# Swapping side chains on a nanobody against a Halothiobacillus protein

The target is a chemoreceptor zinc-binding domain-containing protein from Halothiobacillus.

Target sequence: MTASHSTKAKTFDYDQFINEFEEVTYWHFAWYSQIMAALLFDQSKHIQGHHDCKFGQFLDRTEIPPELKTEFDAVRNLHKQMHESASALIASRNDSKEVEEEIFQEFSELQSLFAAACNALLRVAITRFAKQS

Starting nanobody, numbered sequentially along the chain: EVQLVESGGGLVQAGESLRLSCAASGSLSNILYSGWYRQPPGKQREGVAAILKDGITYYAESVKGRFAISKANAKNTVYLQMNSLRPEDTAVYYCKVFKNLRSYWGQGTQVTVSS

Predicted structure:
């Protein structure tokens, strides 16, 4: 007997979003660490495009509500720039065998801004979820 | 190719306010982020505040609630409003713009806060 009906009239599942976002963020921080290790130890590293990593795939398939758009777009823009910067760093190192300190420091700062943007998005999503509860 | 000129620094007493300006030689409308950084005497340069293309702002914990970053795209200018200044805010303040995978820096403006 399954006459009871769960009314999921909400257009956006905040709980699912929050759980998935936390997971893909963890993998992207690990990706950052792998890039830094490759640069420090002069090792080859294939850089995935920003659409091909787990984080990018999540961004591409997620339809977000309007109240998250500003924070989500900031995360998307910073994520793309991190991949472009990583590709430029690895290519420059391969060509000259040297990594310019300024470019390396900028990549580190992009990671800091990316982490801050991810935290901001997560906090807005959690706040919206709590208000609906 | 982007030139930045900071202004608004000076000597003030603790508790007073200053407003820093950073005039850019080009449009700010497609810049990923811009920000303010400072280098206290004998210390490394540190981030103070950033403003993203989307208008979202971030602050170092030590200045949160006292400083406010903003921009006026029509004037190609980034601002830092600094309130409730403390002696530990004494530093050379630098403006930065990140555009086309490159950072552009100003030459810096001195802020000195006396007790």
């Amino acid at each position: 007997m399954t006459a009871s009906h769960s009314t999921k009239a909400k257009t956006f599942d905040y709980d699912q979003f929050i759980n998935e976002f936390e997971e893909v963020t963890y993998w992207h921080f690990a990706w950052y660490s792998q890039i830094m290790a490759a640069l420090l130890f002069d090792q080859s590293k294939h850089i995935q495009g920003h659409h091909d990593c787990k984080f990018g795939q999540f961004l591409d398939r997620t339809e977000i509500p309007p109240e998250l758009k500003t924070e989500f777009d900031a995360v998307r823009n910073l994520h793309k720039q991190m991949h472009e910067s990583a590709s430029a760093l690895i290519a420059s190192r391969n060509d000259s065998k040297e990594v310019e300190e300024e470019i390396f420091q900028e990549f580190s700062e992009l990671q800091s801004l990316f982490a801050a943007a991810c935290n901001a998005l997560l906090r807005v999503a959690i706040t919206r979820f709590a208000k609906q509860s | 190719e982007v030139q930045l000129v900071e202004s608004g620094g000076g000597l003030v007493q603790a508790g007073e306010s200053l407003r820093l300006s950073c005039a850019a030689s080009g449009s700010l409308s497609n810049i990923l982020y811009s920000g303010w950084y400072r280098q206290p005497p004998g210390k490394q340069r540190e981030g103070v505040a950033a403003i993203l293309k989307d208008g979202i702002t971030y602050y170092a914990e030590s200045v949160k609630g006292r400083f406010a970053i903003s921009k006026a795209n029509a004037k190609n200018t980034v601002y830092l409003q600094m309130n409730s200044l403390r002696p530990e805010d004494t530093a050379v303040y630098y403006c930065k713009v990140f555009k086309n995978l490159r950072s552009y820096w100003g030459q810096g403006t001195q802020v000195t806060v006396s007790s």

Every structure and outcome here comes from computer prediction, with nothing measured in a lab.

## 1. L52M

Should we worry that L52M might wreck binding? No, it seems to leave predicted binding alone. In the parent, meaning the best design so far, L52 in CDR2 only grazes the target's A74 and L78. Methionine instead meets the target's M36, L40 and F104, with the nanobody in a different pose. That arrangement offers no clear advantage, so leucine stays.

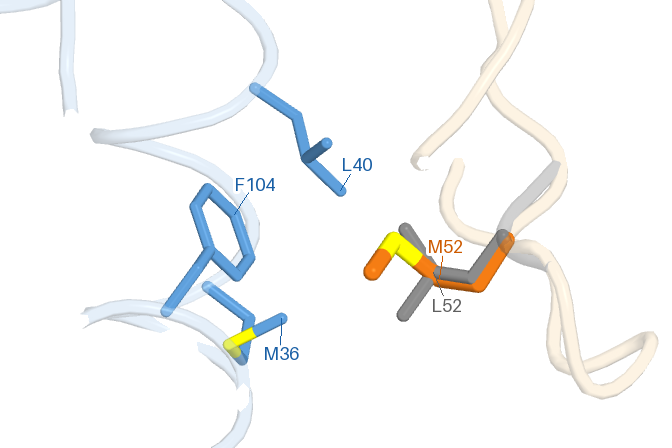
L52M near target M36, L40 and F104, with the old binder laid onto the new pose, the old side chain gray, the new one orange and target residues blue. The close-ups each come from a single predicted structure, whose polar contacts are dashed; the text goes by what most predictions agree on, which may be fewer bonds.

## 2. Y33H/F98Y

Would the Y33H/F98Y variant bind more weakly than the parent, or more strongly? More weakly, the prediction says. Y33 in CDR1 hydrogen bonds to the target's E106 and rests against L113, while F98 in CDR3 lies against E106 and L110. Shrinking one ring and adding a hydroxyl to the other leaves no reliable pose, and either swap could be responsible.

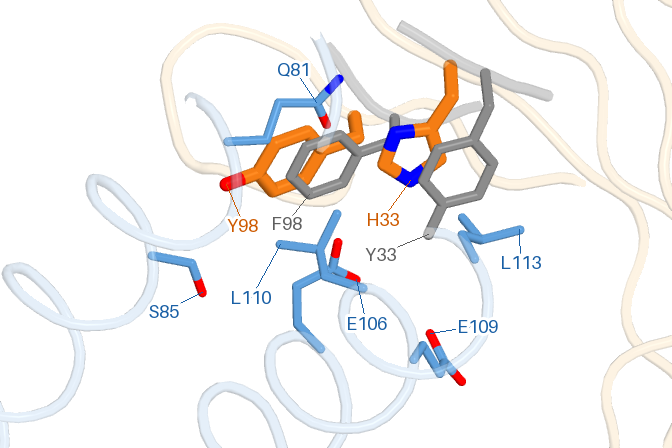
Y33H/F98Y with target Q81, E106, L110 and L113.

## 3. K96Y

Could K96Y give the nanobody a tighter hold? No, the predicted hold is looser. K96 in CDR3 forms salt bridges with the target's E106 and E109. Tyrosine has no positive charge to offer those glutamates, which probably explains why the variant cannot be placed with confidence.

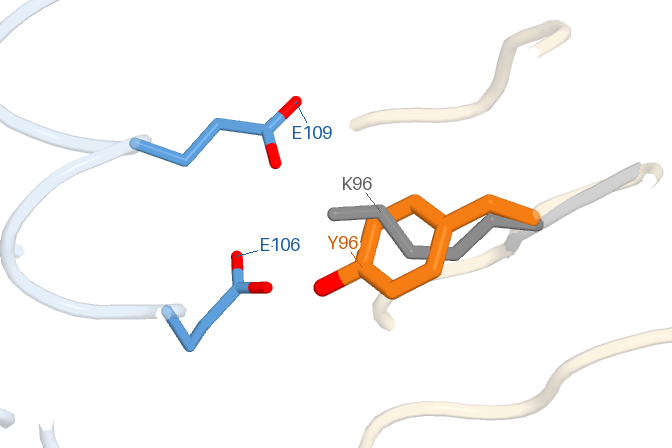
K96Y laid onto the parent's pose, beside target E106 and E109.

## 4. S103T

Does S103T improve binding? No, it makes predicted binding worse. S103 in CDR3 hydrogen bonds to the target's E106. Threonine keeps a hydroxyl, yet the pose becomes uncertain. Its extra methyl group may crowd the site or turn the hydroxyl away.

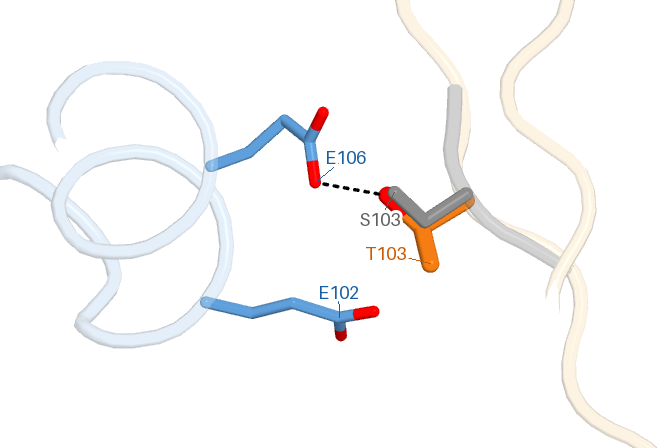
S103T near target E102 and E106.

## 5. S103Y

Would S103Y hurt how the nanobody sticks? Yes, it's predicted to hurt. Tyrosine carries its hydroxyl at the end of a large ring, probably too far out to reproduce serine's bond to the target's E106. No dependable pose emerges, and the starting design remains the parent.

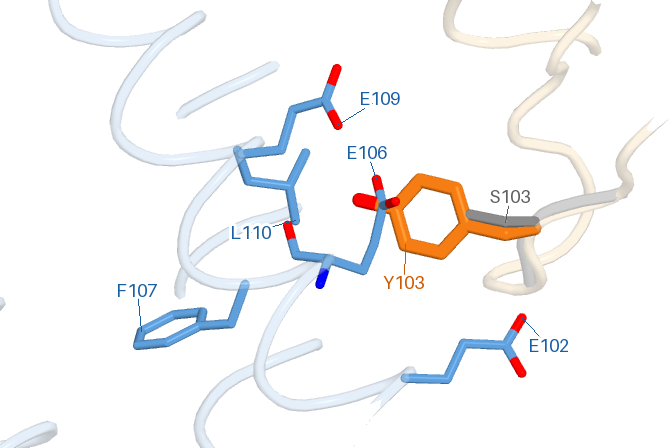
S103Y laid onto the parent's pose, near target E102, E106 and E109.

## 6. Y58L/K99I

Is there reason to fear that Y58L/K99I will spoil binding? No, the prediction is that it enhances it. Y58 in CDR2 covers the target's A116 and A117, whereas leucine touches just A116. Position 99 in CDR3 makes no consistent target contact as either residue. Meanwhile, the binder's D54 settles against the target's D73 and A74, bringing like charges close together.

A smaller side chain at 58 may let CDR2 sit differently, but neither swap is tested alone. Both go into the new parent.

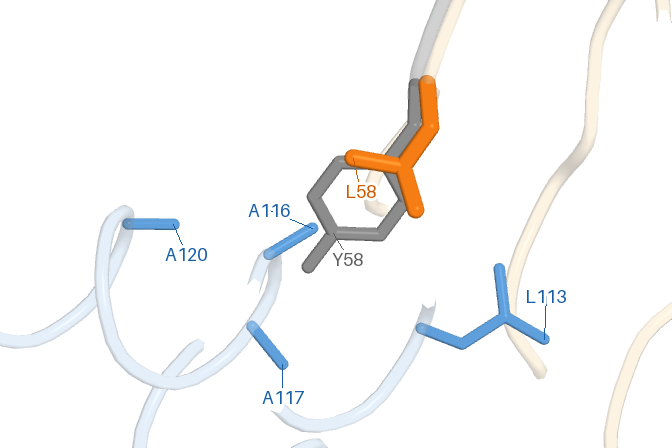
The Y58L swap with target L113, A116, A117 and A120.

## 7. Y33R/S103D

Is Y33R/S103D a weaker binder than this parent, or a stronger one? Much weaker, most likely. The binder's Y33 and S103 both hydrogen bond to the target's E106, and replacing them leaves no trustworthy pose. Aspartate could repel that glutamate, and arginine may be a poor substitute for a ring against the target's L113. Their separate effects are unknown.

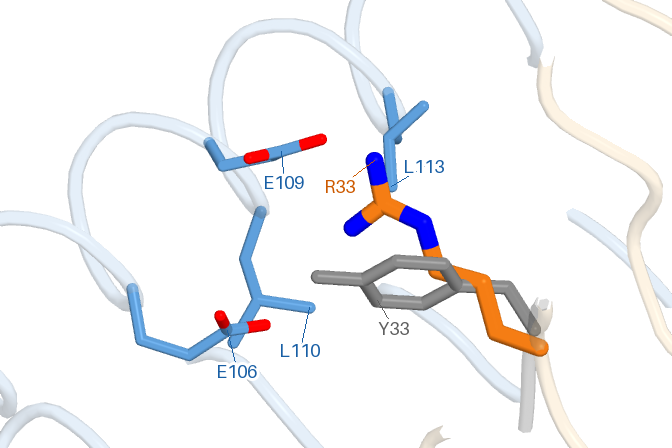
The Y33R swap laid onto the parent's pose, near target E106, E109 and L113.

## 8. Y33S/L101I

Could Y33S/L101I tighten the grip on the target? No, the modelled grip is far looser, and the pose is unresolved. Serine lacks the reach and surface that Y33 brings to the target's E106 and L113. In CDR3, L101 leans on the target's E84, and isoleucine changes that side chain's branching. Losing the ring looks the bigger disturbance, though this pairing cannot prove it.

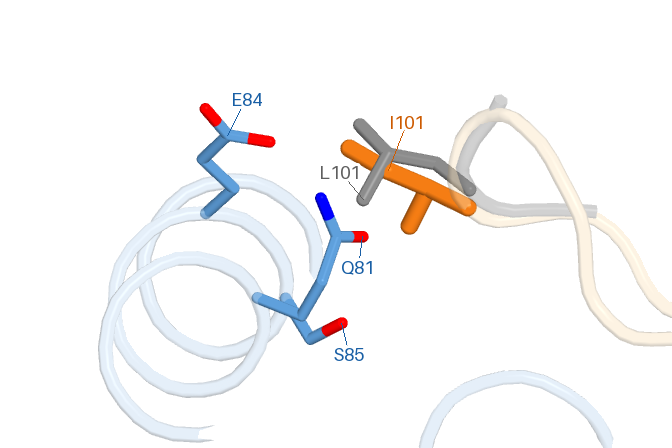
The L101I swap laid onto the parent's pose, near target Q81, E84 and S85.

## 9. F98I

Does F98I make for better binding? No, predicted binding is much worse. In this parent, F98 spans the target's Q81, E106 and L110. Isoleucine is also hydrophobic, but it yields no convincing pose, suggesting that the site needs the breadth of a flat ring.

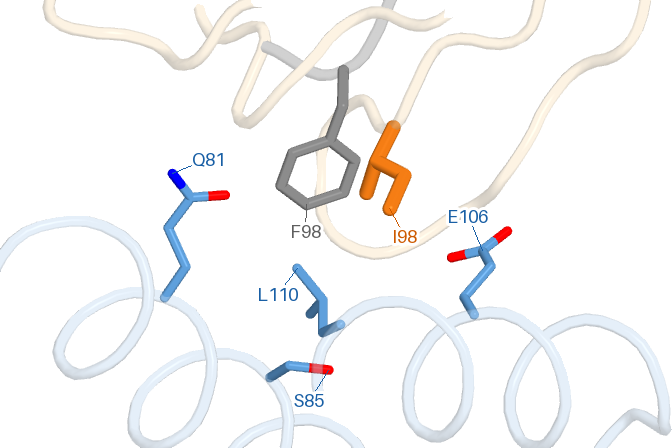
F98I among target Q81, S85, E106 and L110.

## 10. S103R

Would S103R harm binding? Yes, it's predicted to do a lot of harm. Arginine might seem a natural partner for the target's E106, but trading away serine's hydrogen bond leaves the nanobody without a well-defined pose. As with threonine and tyrosine, the likely problem is fit: this spot appears to want something very small.

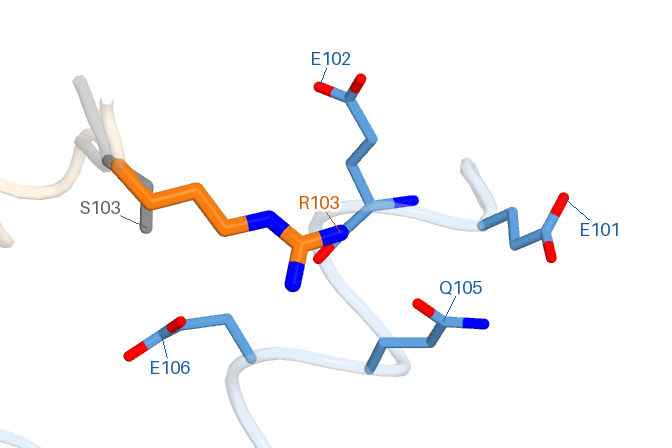
S103R near target E101, E102, Q105 and E106.

## 11. Y33H

Should we be nervous about Y33H on its own? Yes, binding is predicted to worsen. Histidine still touches the target's L113, but hydrogen bonds to Q81 instead of E106. The binder's Y37, a framework residue, loses its hydrogen bond to the target's E109, and its L32 leaves the target's N77 and L78.

New contacts from the binder's A50 to target L113, and from L52 to target A74 and L78, evidently don't compensate. The shorter ring seems to shift the interface around it.

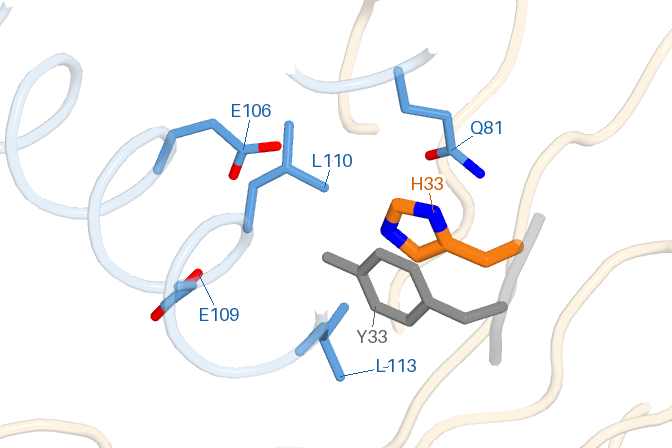
Y33H with target Q81, E106, E109 and L113.

## 12. D54E

Would D54E weaken binding or strengthen it? Strengthen it, and by a lot, according to the prediction. D54 in CDR2 touches the target's D73 and A74 and hydrogen bonds to N77, but its negative charge sits close to that of D73. Glutamate keeps those interactions without the close approach of charges, probably because its extra methylene lets the carboxylate point elsewhere. The binder's Y33 also gains contact with the target's E109. This variant becomes the parent.

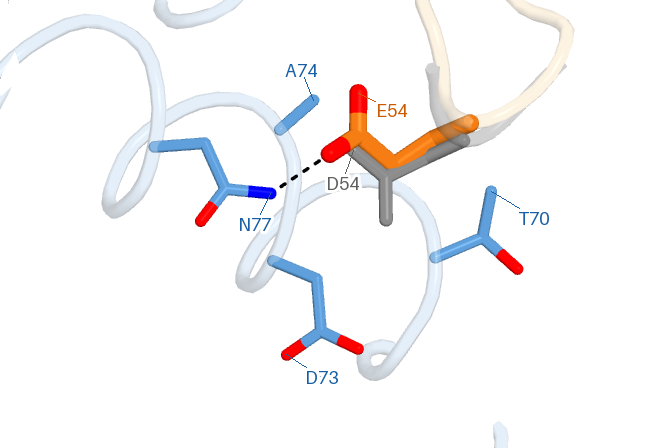
D54E beside target T70, D73, A74 and N77.

## 13. L32F/K96G

Could L32F/K96G secure a firmer hold? No, the computed hold is far looser, with no credible pose. L32 in CDR1 nestles against the target's N77, L78 and Q81, where phenylalanine may be too bulky. Glycine at 96 removes the salt bridges to the target's E106 and E109. That loss echoes K96Y, but the blame can't be divided here.

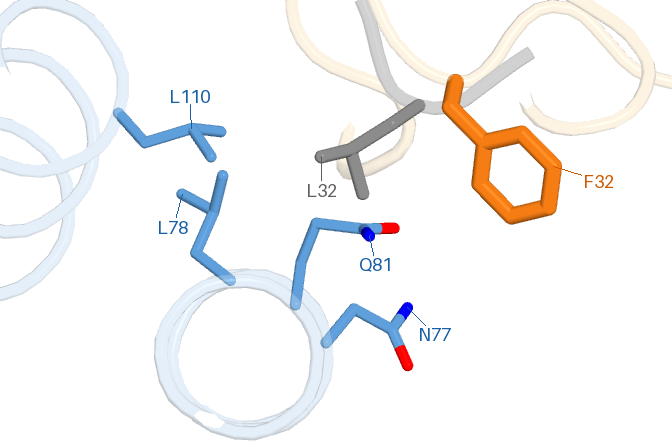
The L32F swap laid onto the parent's pose, near target N77, L78 and Q81.

## 14. I56Y

Does I56Y improve on the parent? No, it makes predicted binding far worse. I56 in CDR2 sits against the target's T70 and E71. Tyrosine keeps those contacts and extends to A74 and A120, while the binder's F98 loses touch with the target's Q81. The large ring may nudge the nanobody out of position, so touching more of the target need not mean fitting it better.

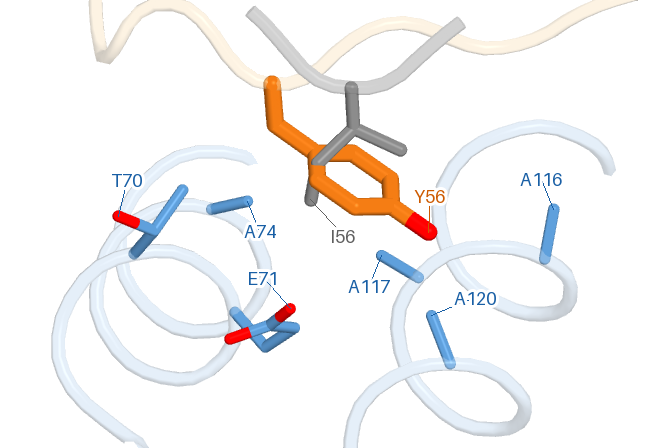
I56Y with target T70, E71, A74 and A120.

## 15. Y33I

Would Y33I hurt the nanobody's grip? Yes, badly, in the prediction. Y33 now hydrogen bonds to the target's E106 and lies against E109 and L113. Isoleucine touches L78 and L113 but neither glutamate, and the binder's L32 loses contact with the target's L78. Together with the histidine result, this suggests that the site favors tyrosine's combination of length, ring and hydroxyl.

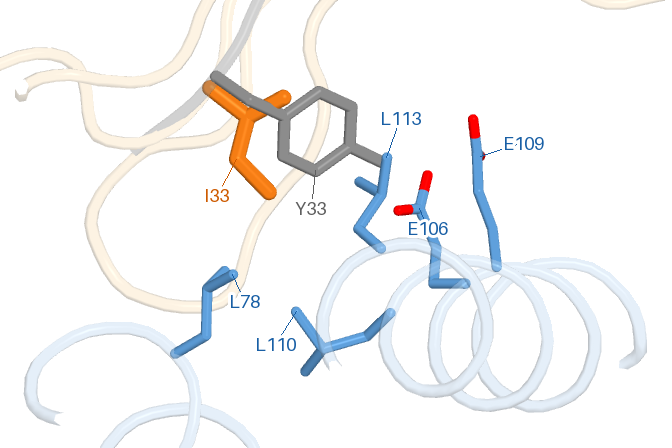
Y33I among target L78, E106, E109 and L113.

## 16. L32V

Should we worry about L32V undermining binding? No, it's expected to enhance it. Leucine reaches the target's N77, L78 and Q81, while valine touches only Q81. The binder's E54 also loses its hydrogen bond to the target's N77, and its F98 parts from the target's Q81. These losses don't explain the gain, though a smaller residue might let CDR1 sit more comfortably. V32 is carried into the new parent.

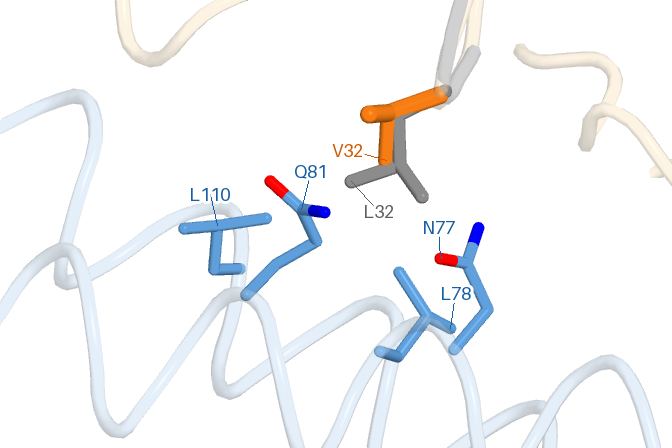
L32V near target N77, L78, Q81 and L110.

## 17. A50I/I56V

Would A50I/I56V bind more weakly than the parent, or more strongly? Probably neither, as the predictions are roughly equal. In CDR2, A50 just brushes the target's L113, and isoleucine makes fuller contact as the binder's L52 loses its own. At 56, isoleucine now touches only the target's E71, whereas valine meets T70, E71 and A74. The packing appears to be redistributed without net benefit, so the parent stays.

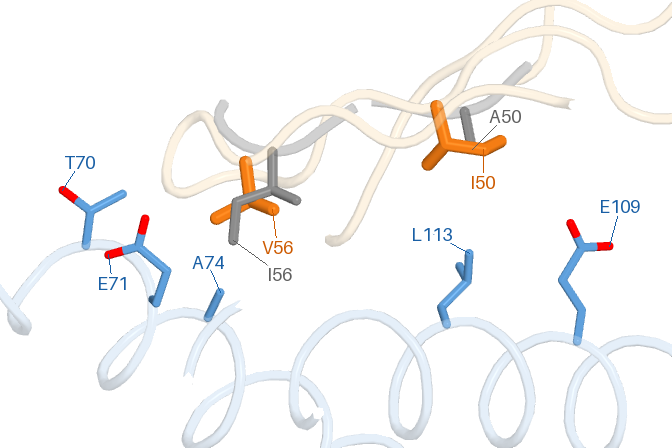
A50I/I56V with target T70, E71, A74 and L113.

## 18. V32S/L58V

Could V32S/L58V give a tighter hold? No, the predicted hold stays similar. Serine at 32 replaces valine's contact with the target's Q81 with a hydrogen bond to it. Valine at 58 keeps leucine's contact with the target's A116 and adds L113. Both sites may tolerate smaller residues, or the effects may cancel. Neither swap is kept.

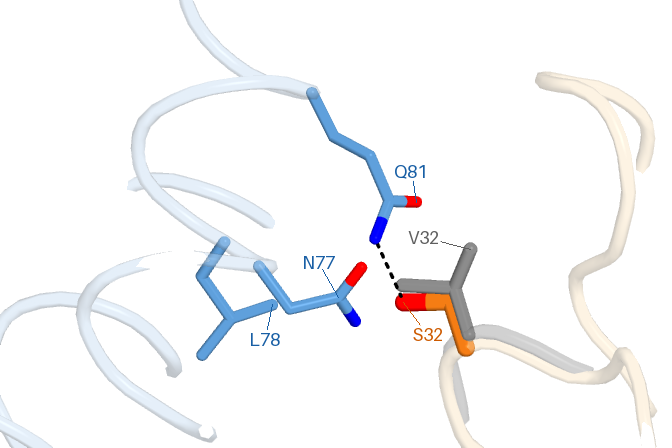
The V32S swap beside target N77, L78 and Q81.

## The resulting design

The best design is variant 16, which carries L32V/D54E/Y58L/K99I. It is predicted to bind far better than the starting nanobody, with a confidently modelled interface.

Its sequence: EVQLVESGGGLVQAGESLRLSCAASGSLSNIVYSGWYRQPPGKQREGVAAILKEGITLYAESVKGRFAISKANAKNTVYLQMNSLRPEDTAVYYCKVFINLRSYWGQGTQVTVSS

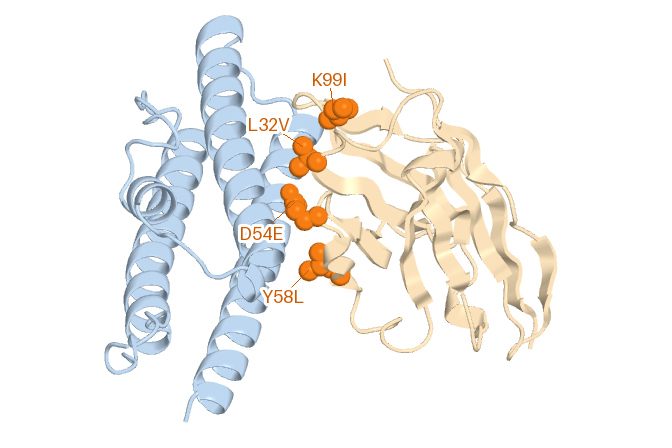
The whole final complex, with the target pale blue, the binder pale orange and side chains that differ from the start as orange spheres.

## What this target wants from a binder

The site is a helical surface with acidic residues beside hydrophobic ones. At its acidic patch, the predictions favor a positive charge and well-placed hydrogen bond donors. In the best design, the binder's K96 forms a salt bridge with the target's E109, Y37 hydrogen bonds to that same glutamate, S103 to E106, and framework W105 to E102. Lysine at 96 and serine at 103 fare better than every replacement tried.

The predictions also favor tyrosine at binder position 33, against the target's E109 and L113, and phenylalanine at 98, against E106 and L110. Y33's earlier hydrogen bond to E106 is absent from the best design, so its shape may matter as much as its hydroxyl.

Around these anchors, modest aliphatic side chains do well: V32 on the target's Q81, L52 on L78 and L113, I56 on E71, L58 on A116, and L101 on E84 and S85. L58 arrives together with I99, so its own contribution is uncertain. Beside the target's D73, glutamate at 54 is strongly preferred to aspartate.

The predictions argue against removing the charge at 96, enlarging 103, replacing the rings at 33 or 98 with aliphatic side chains, putting a bulky ring at 56, or holding a negative charge close to the target's D73. Overall, they favor a comfortable fit over simply adding contacts.